The target was glucose-6-phosphate 1-dehydrogenase from Vibrio ishigakensis.

Target sequence: MAIPDKSSIVIFGASGDLTYRKLIPALYHLYENGQLPESFAILGVSRTEYSDDSYRDKLRKSLTEMEDTKPEILEKFMNHLHYQAINTSDTDDYQKLAARLAQINEQYGFEQNNHLFYLATHQAYTALFLQALQHTA

Starting minibinder: DDEEVARLALYMGEIVEADEKGDPDKIEKLAKKALKIGRSYLKKVEDKNSESALIVRIGIELAKLYLKEARKKKAQ

Backbone model:
Amino acid sequence: MAIPDKSSIVIFGASGDLTYRKLIPALYHLYENGQLPESFAILGVSRTEYSDDSYRDKLRKSLTEMEDTKPEILEKFMNHLHYQAINTSDTDDYQKLAARLAQINEQYGFEQNNHLFYLATHQAYTALFLQALQHTA
Amino acid sequence: DDEEVARLALYMGEIVEADEKGDPDKIEKLAKKALKIGRSYLKKVEDKNSESALIVRIGIELAKLYLKEARKKKAQ
């Protein structure tokens, strides 16, 4: 029996240079090649204030400057991108993250789960953020 | 299974650390190791759509980007 692979991919440090230069291009390449789950959401998290639309505009610009993108595929990829401003050093703000993930799960029709995959720009941040999120689940 | 995924994560952390120190030779060595273990995992995994398989595919793409960049810097 195949288990549906429906996932939220959480990126901490989403406004950081490594996110723009490495992580988002890697995800775009996987998407273009059909190697991401059929149904997935990407949630960017950092202190910087963005809406989904303004974050998408920034990533679109960054991707088109660095990659040979295909316009139709790029716009479909952008629809999977979401953003939440959070102070990751404040455990009270993790309630905002949980609420946003619940909204995304409802939007995509995901089964109930905080299947949170951190894609970190630095190993130390990855361990800290994953531990904090696991304790809130 | 979880051991190979954990080892890949450790390689990726070491790659980031080597990148911060400007050590492209170490990045290249680590990226090759990451690619080898990630590809080996994907050949053996029962559920290619599992969470672990997704993490490994992302790690492979990142390792490829770091490898390409390290080789470019070494050619300078």

All structures and binding effects below were computed, and none were measured.

Here's what S50→N did to this binder: it left predicted affinity about unchanged. Position 50 sat in a binder loop, and neither serine nor asparagine made steady contact with the target. Binder L65 picked up target P25 elsewhere, to no clear benefit. The starting sequence remained the working design.

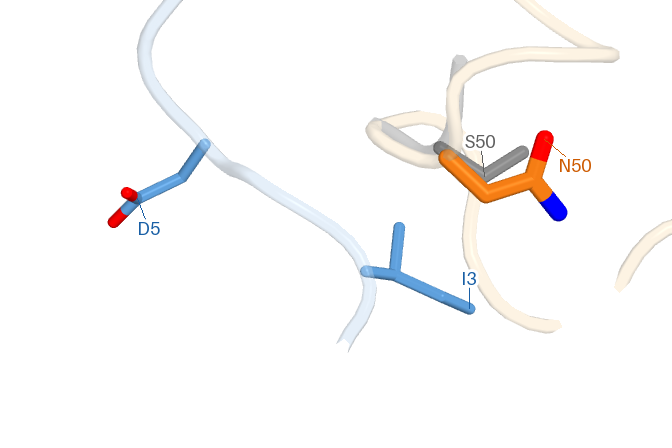
S50→N with target I3 and D5, showing the old side chain in gray, the new one in orange and target residues in blue. Here and below, any dashes link polar atoms that lie close in one sampled model; the text follows the consensus of the predictions, so the two can differ.

I58→E was likely a wash for predicted binding. In the binder's third helix, I58 had rested against target L27, L30 and L119. The glutamate lay against target Y125 instead, in a different binding pose. A charge is a poor match for a leucine patch, so the new pose may have been a way around it, and the tie said little about whether glutamate could do the isoleucine's job. I58 stayed.

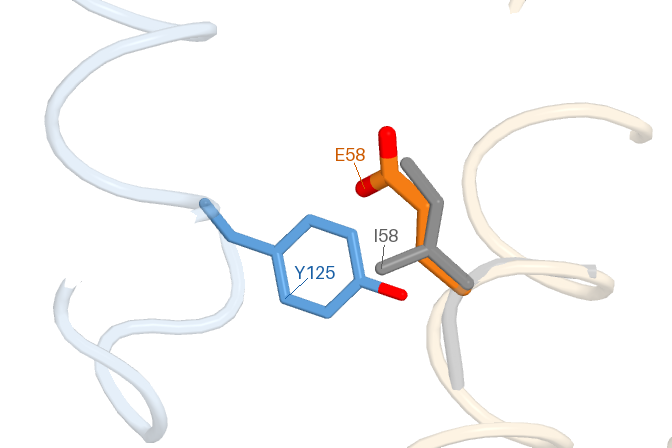
I58→E with target Y125, the old binder laid onto the new pose.

Next came D1→L + E51→Q. Predicted call: little effect on binding. The binder's first residue stayed clear of the target in either form. In helix 3, E51 had leaned on target F117, whereas Q51 only grazed target H115, L116, A132 and H135. The pose shifted, bringing binder V5, A9 and E20 against target L133, F129 and H122, respectively. Those additions brought no net gain, and neither mutation was kept.

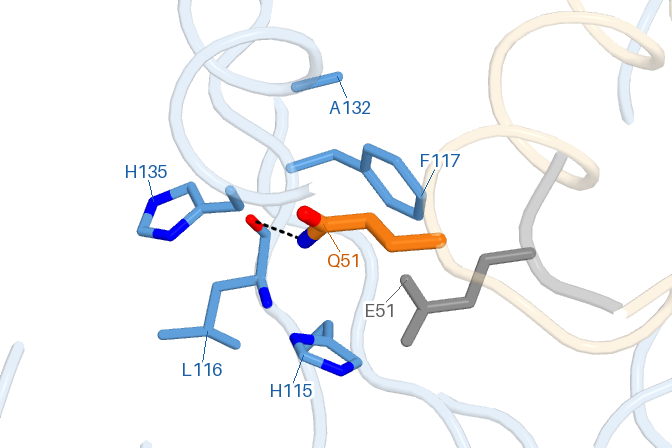
E51→Q with target H115, L116, F117, A132 and H135.

With I55→T, the binder was expected to bind about as avidly as before. This helix 3 position traded target F117 for F129 as it became smaller and more polar. In the shifted pose, binder E51 also lost F117, while binder E20, L54 and L65 gained target H122, L116 and P25. The exchanges seemed to cancel, and the working design stayed as it was.

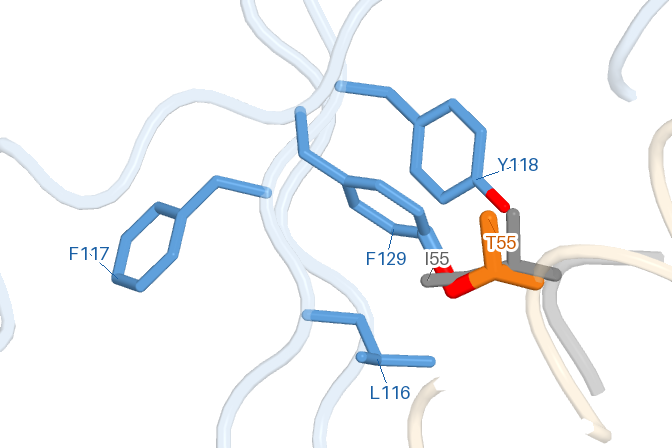
I55→T with target L116, F117, Y118 and F129.

Here's what L54→K + R57→G did: it sharply lowered predicted affinity. Both sites were in helix 3. Binder L54 had brushed target S7, I9, L36 and P37, while R57 had lain against target L30 and Q35 and hydrogen-bonded to the Q35 backbone. The mutant could not be placed reliably on the target. Lysine put a charge beside mostly nonpolar residues, and glycine removed a contacting side chain and probably loosened the helix. Either could have been responsible, and both were dropped.

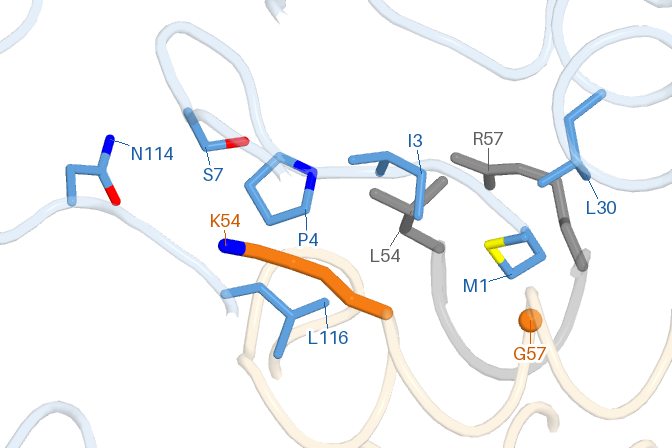
L54→K + R57→G with target residues including P4, S7, L30 and L116.

Y66→F was likely an improvement in predicted binding. The helix 3 tyrosine had contacted target K22, and phenylalanine kept that contact while adding target L18. Without its hydroxyl, the ring probably sat more comfortably beside a leucine and the hydrocarbon stem of a lysine. The pose also shifted, bringing binder V16 and L62 against target Y125 and binder L65 against target P25. This mutant became the working design.

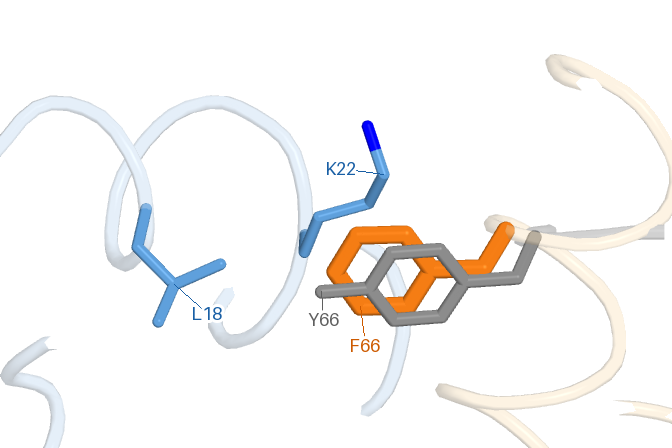
Y66→F with target L18 and K22.

Then came E20→R + I55→T. Predicted call: enhanced binding. In binder helix 1, E20 had only skimmed target H122, and arginine found no lasting partner. Position 55 moved from target L116 to F129 and A132, where threonine's methyl group could offer a small nonpolar surface. I55→T alone had been neutral on the starting sequence, so the gain could have come from R20, from the pair, or from threonine working differently alongside F66. Both mutations were carried forward.

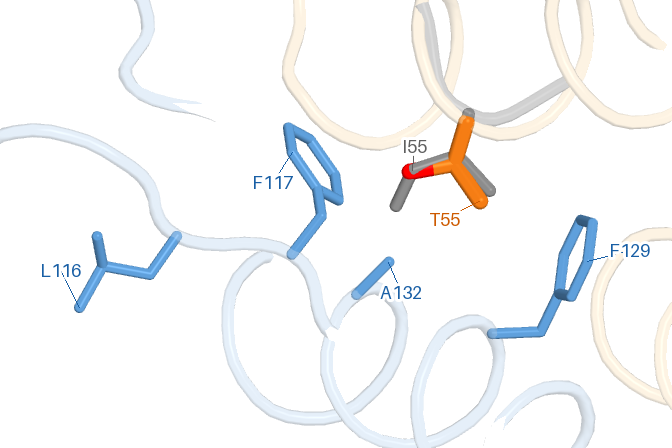
I55→T with target L116, F117, F129 and A132.

With L8→Y + L65→Y, the binder was expected to bind far less avidly. L8 in helix 1 had touched target F129, and L65 in helix 3 had covered target K22, P25 and A26. No dependable pose emerged for the mutant. Tyrosine is bulkier and more polar than leucine and may have crowded either site, especially the close approach to the target helix at position 65, but the pair could not be separated. Both leucines stayed.

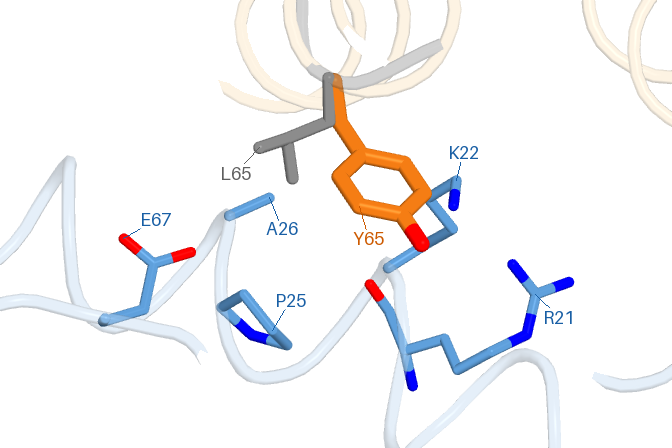
L65→Y with target R21, K22, P25, A26 and E67, the mutant laid onto the earlier design's pose.

Here's what L62→M did: it raised predicted affinity. The helix 3 leucine had touched target K22, L23, A26 and Y125, whereas methionine contacted just K22 and L23. The contacts alone therefore did not explain the gain. Possibly the flexible, unbranched chain fitted this nonpolar spot with less strain. M62 joined the working design.

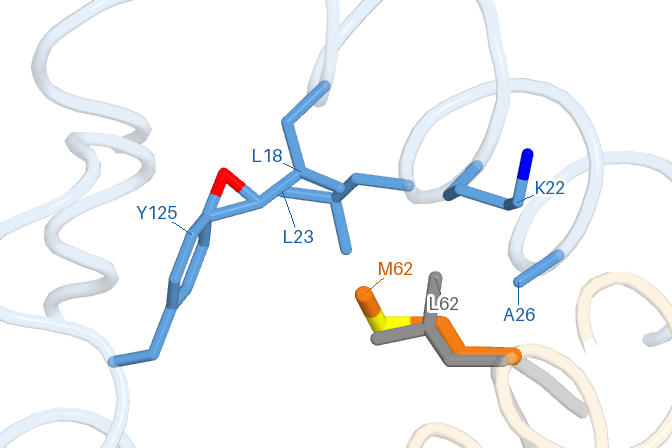
L62→M with target L18, K22, L23, A26 and Y125.

V45→P + E51→Q was likely a step forward for predicted binding. Position 45 lay in a binder loop and made no steady target contact before or after, though proline could have stiffened that loop. At position 51, a glancing touch on target A132 gave way to firmer contact with target L116. A neutral amide should be easier than a carboxylate to settle against a leucine. However, E51→Q had brought no gain alongside D1→L earlier, so any benefit probably depended on its surroundings. Both mutations were kept, with the credit unresolved.

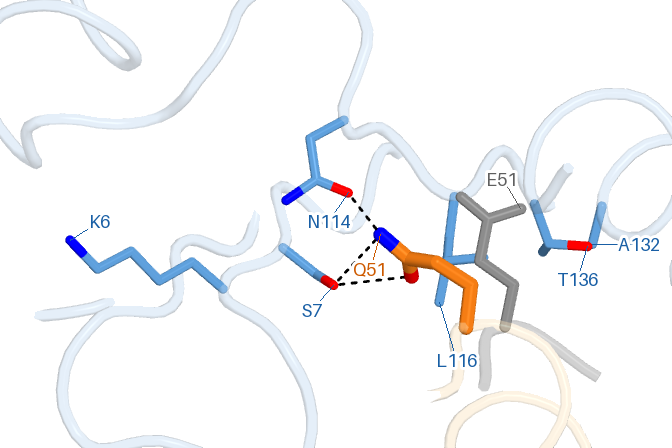
E51→Q with target K6, S7, N114, L116, A132 and T136.

Next was D19→N + L65→M. Predicted call: reduced binding. In binder helix 1, D19 had formed a salt bridge with target R21, and the uncharged asparagine lost it. Methionine at 65 retained target K22, P25 and A26 but gave up H29, which leucine had by then reached. A new contact between binder A53 and target A2 did not compensate. The lost charge pair was a plausible cause, though the methionine could also have contributed, and the mutant was set aside.

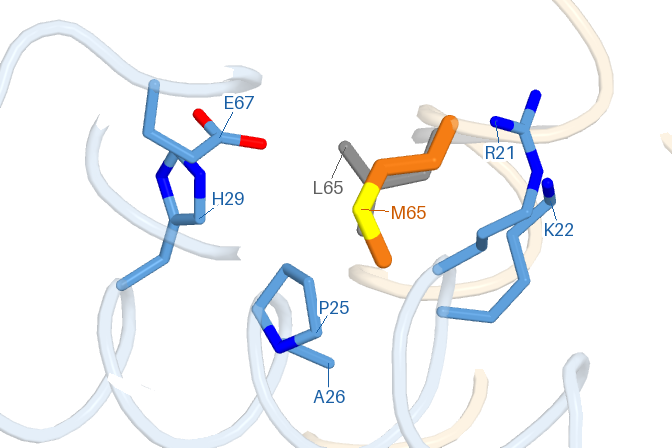
L65→M with target R21, K22, P25, A26, H29 and E67.

With Q51→E + M62→L, the binder was expected to hold the target much less tightly. This undid two accepted mutations. Glutamate at 51 lost target L116 and found no replacement. In the working design, M62 now reached target L18 as well as K22 and L23, and leucine exchanged L18 for A26. The drop agreed with the earlier gain from methionine and suggested that P45, which was still present, could not sustain the improvement alone. Q51 and M62 stayed.

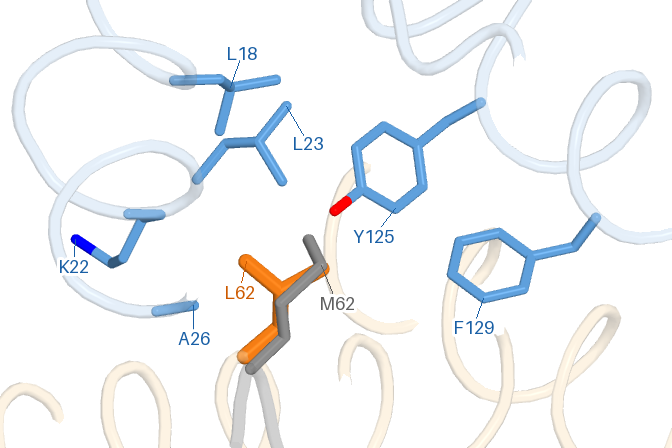
M62→L with target L18, K22, L23, A26, Y125 and F129.

Here's what D19→A + F66→K did: it cut predicted affinity steeply. Alanine could not replace binder D19 in the salt bridge to target R21, and lysine removed the ring that had lain against target L18 and K22. It also introduced a positive charge near target R21 and K22, where repulsion would be expected. The mutant had no well-defined placement, so these explanations rested on the old contacts. Neither mutation was adopted.

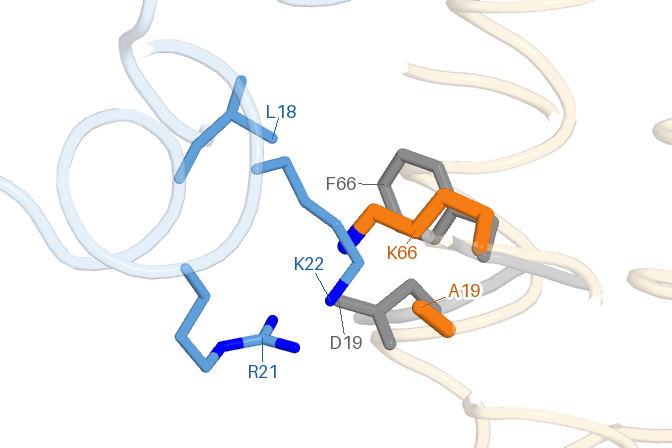
D19→A + F66→K with target L18, R21 and K22, the mutant laid onto the earlier design's pose.

R57→P + M62→F was likely a major setback for predicted binding. Proline at 57 kept target L30 but lost Q35, and it probably strained helix 3 because it lacks a backbone hydrogen-bond donor. Phenylalanine at 62 kept target L18 and K22 but lost L23, perhaps being too rigid to follow methionine's path. Binder L54 gained target I9, and binder T55 formed a hydrogen bond to target Y118, yet neither rescued the pair. The working design was retained.

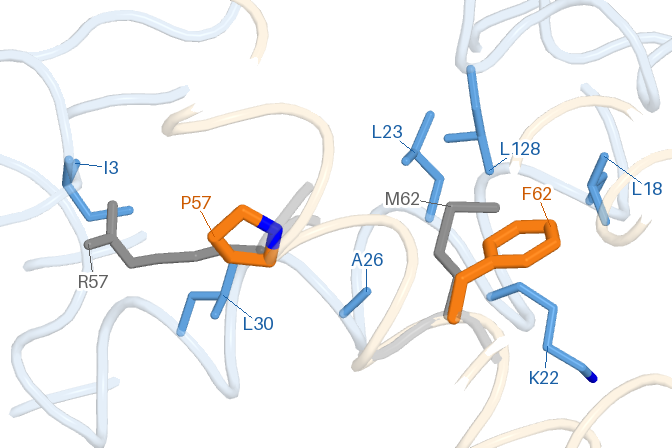
R57→P + M62→F with target residues including L18, K22, L23, A26 and L30.

E61→G + F66→Y followed. Predicted call: weaker binding. In helix 3, binder E61 had lain across target A26 and L30, while glycine only just reached A26 and is also a poor helix former. Restoring tyrosine at 66 lost target L18, mirroring the contact gained with Y66→F. That supported the preference for phenylalanine, although the glycine's share of the loss remained unknown. Both mutations were discarded.

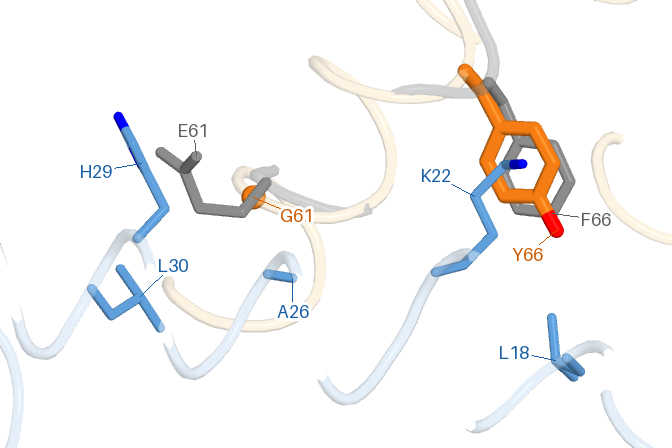
E61→G + F66→Y with target L18, K22, A26, H29 and L30.

With E61→H, the binder was expected to bind much more weakly. Histidine kept target A26 and L30 and even added H29, but elsewhere binder D19 lost its salt bridge to target R21 and binder L65 lost target A26. The ring may have nudged the binder out of its best seating, and it also removed a negative charge from a face that met basic target residues. E61 stayed.

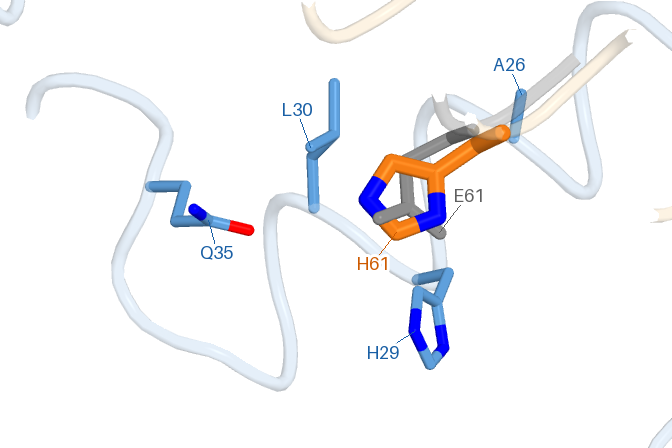
E61→H with target A26, H29, L30 and Q35.

The best design overall carried E20→R + V45→P + E51→Q + I55→T + L62→M + Y66→F. It was predicted to bind far better than the start, with a confidently modelled interface.

Final sequence: DDEEVARLALYMGEIVEADRKGDPDKIEKLAKKALKIGRSYLKKPEDKNSQSALTVRIGIEMAKLFLKEARKKKAQ

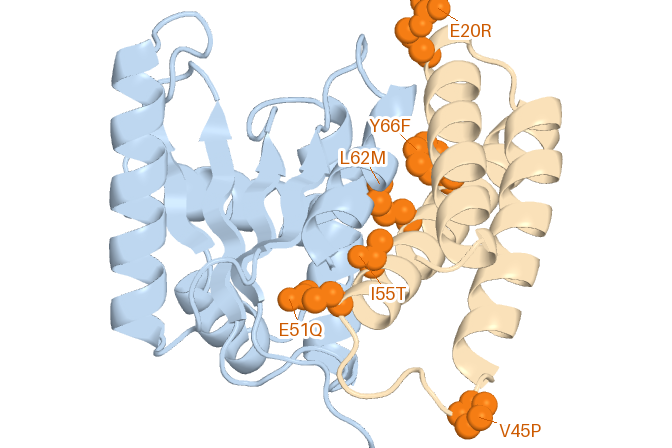
The whole final complex, with the target in pale blue, the binder in pale orange and side chains that differ from the start as orange spheres.

The predictions favored a binder that laid helix 3 along the target's helical surface from L18 to L30, with mostly nonpolar side chains at the center. Single mutations gave the clearest lessons: phenylalanine over tyrosine at binder 66, against target L18 and K22, and flexible methionine over leucine at 62, against target L18, K22 and L23. Binder L65 covered target K22, P25, A26 and H29, while binder I58 met target L27, L30 and Y118. Binder L54 and neutral Q51 extended the interface to target L116, and binder V16 added target L18 and Y125 from helix 1.

Around that center, the favored design paired acidic binder D19 with target R21, and binder E69 with target R21 and K22, although E69 was never varied. The long side chains of binder E61 and R57 lay over target L30, with E61 also reaching A26 and R57 reaching Q35.

The clearest thing to avoid was histidine at binder 61. On the weaker evidence of paired mutations, the predictions also disfavored removing the charge at 19, lysine at 54 or 66, glycine or proline at 57, glycine at 61, aromatic rings at 8, 62 or 65, and methionine at 65. Extra contacts did not reliably help, and the modelled target seemed to reward a good fit at the center with its flanking salt bridges intact.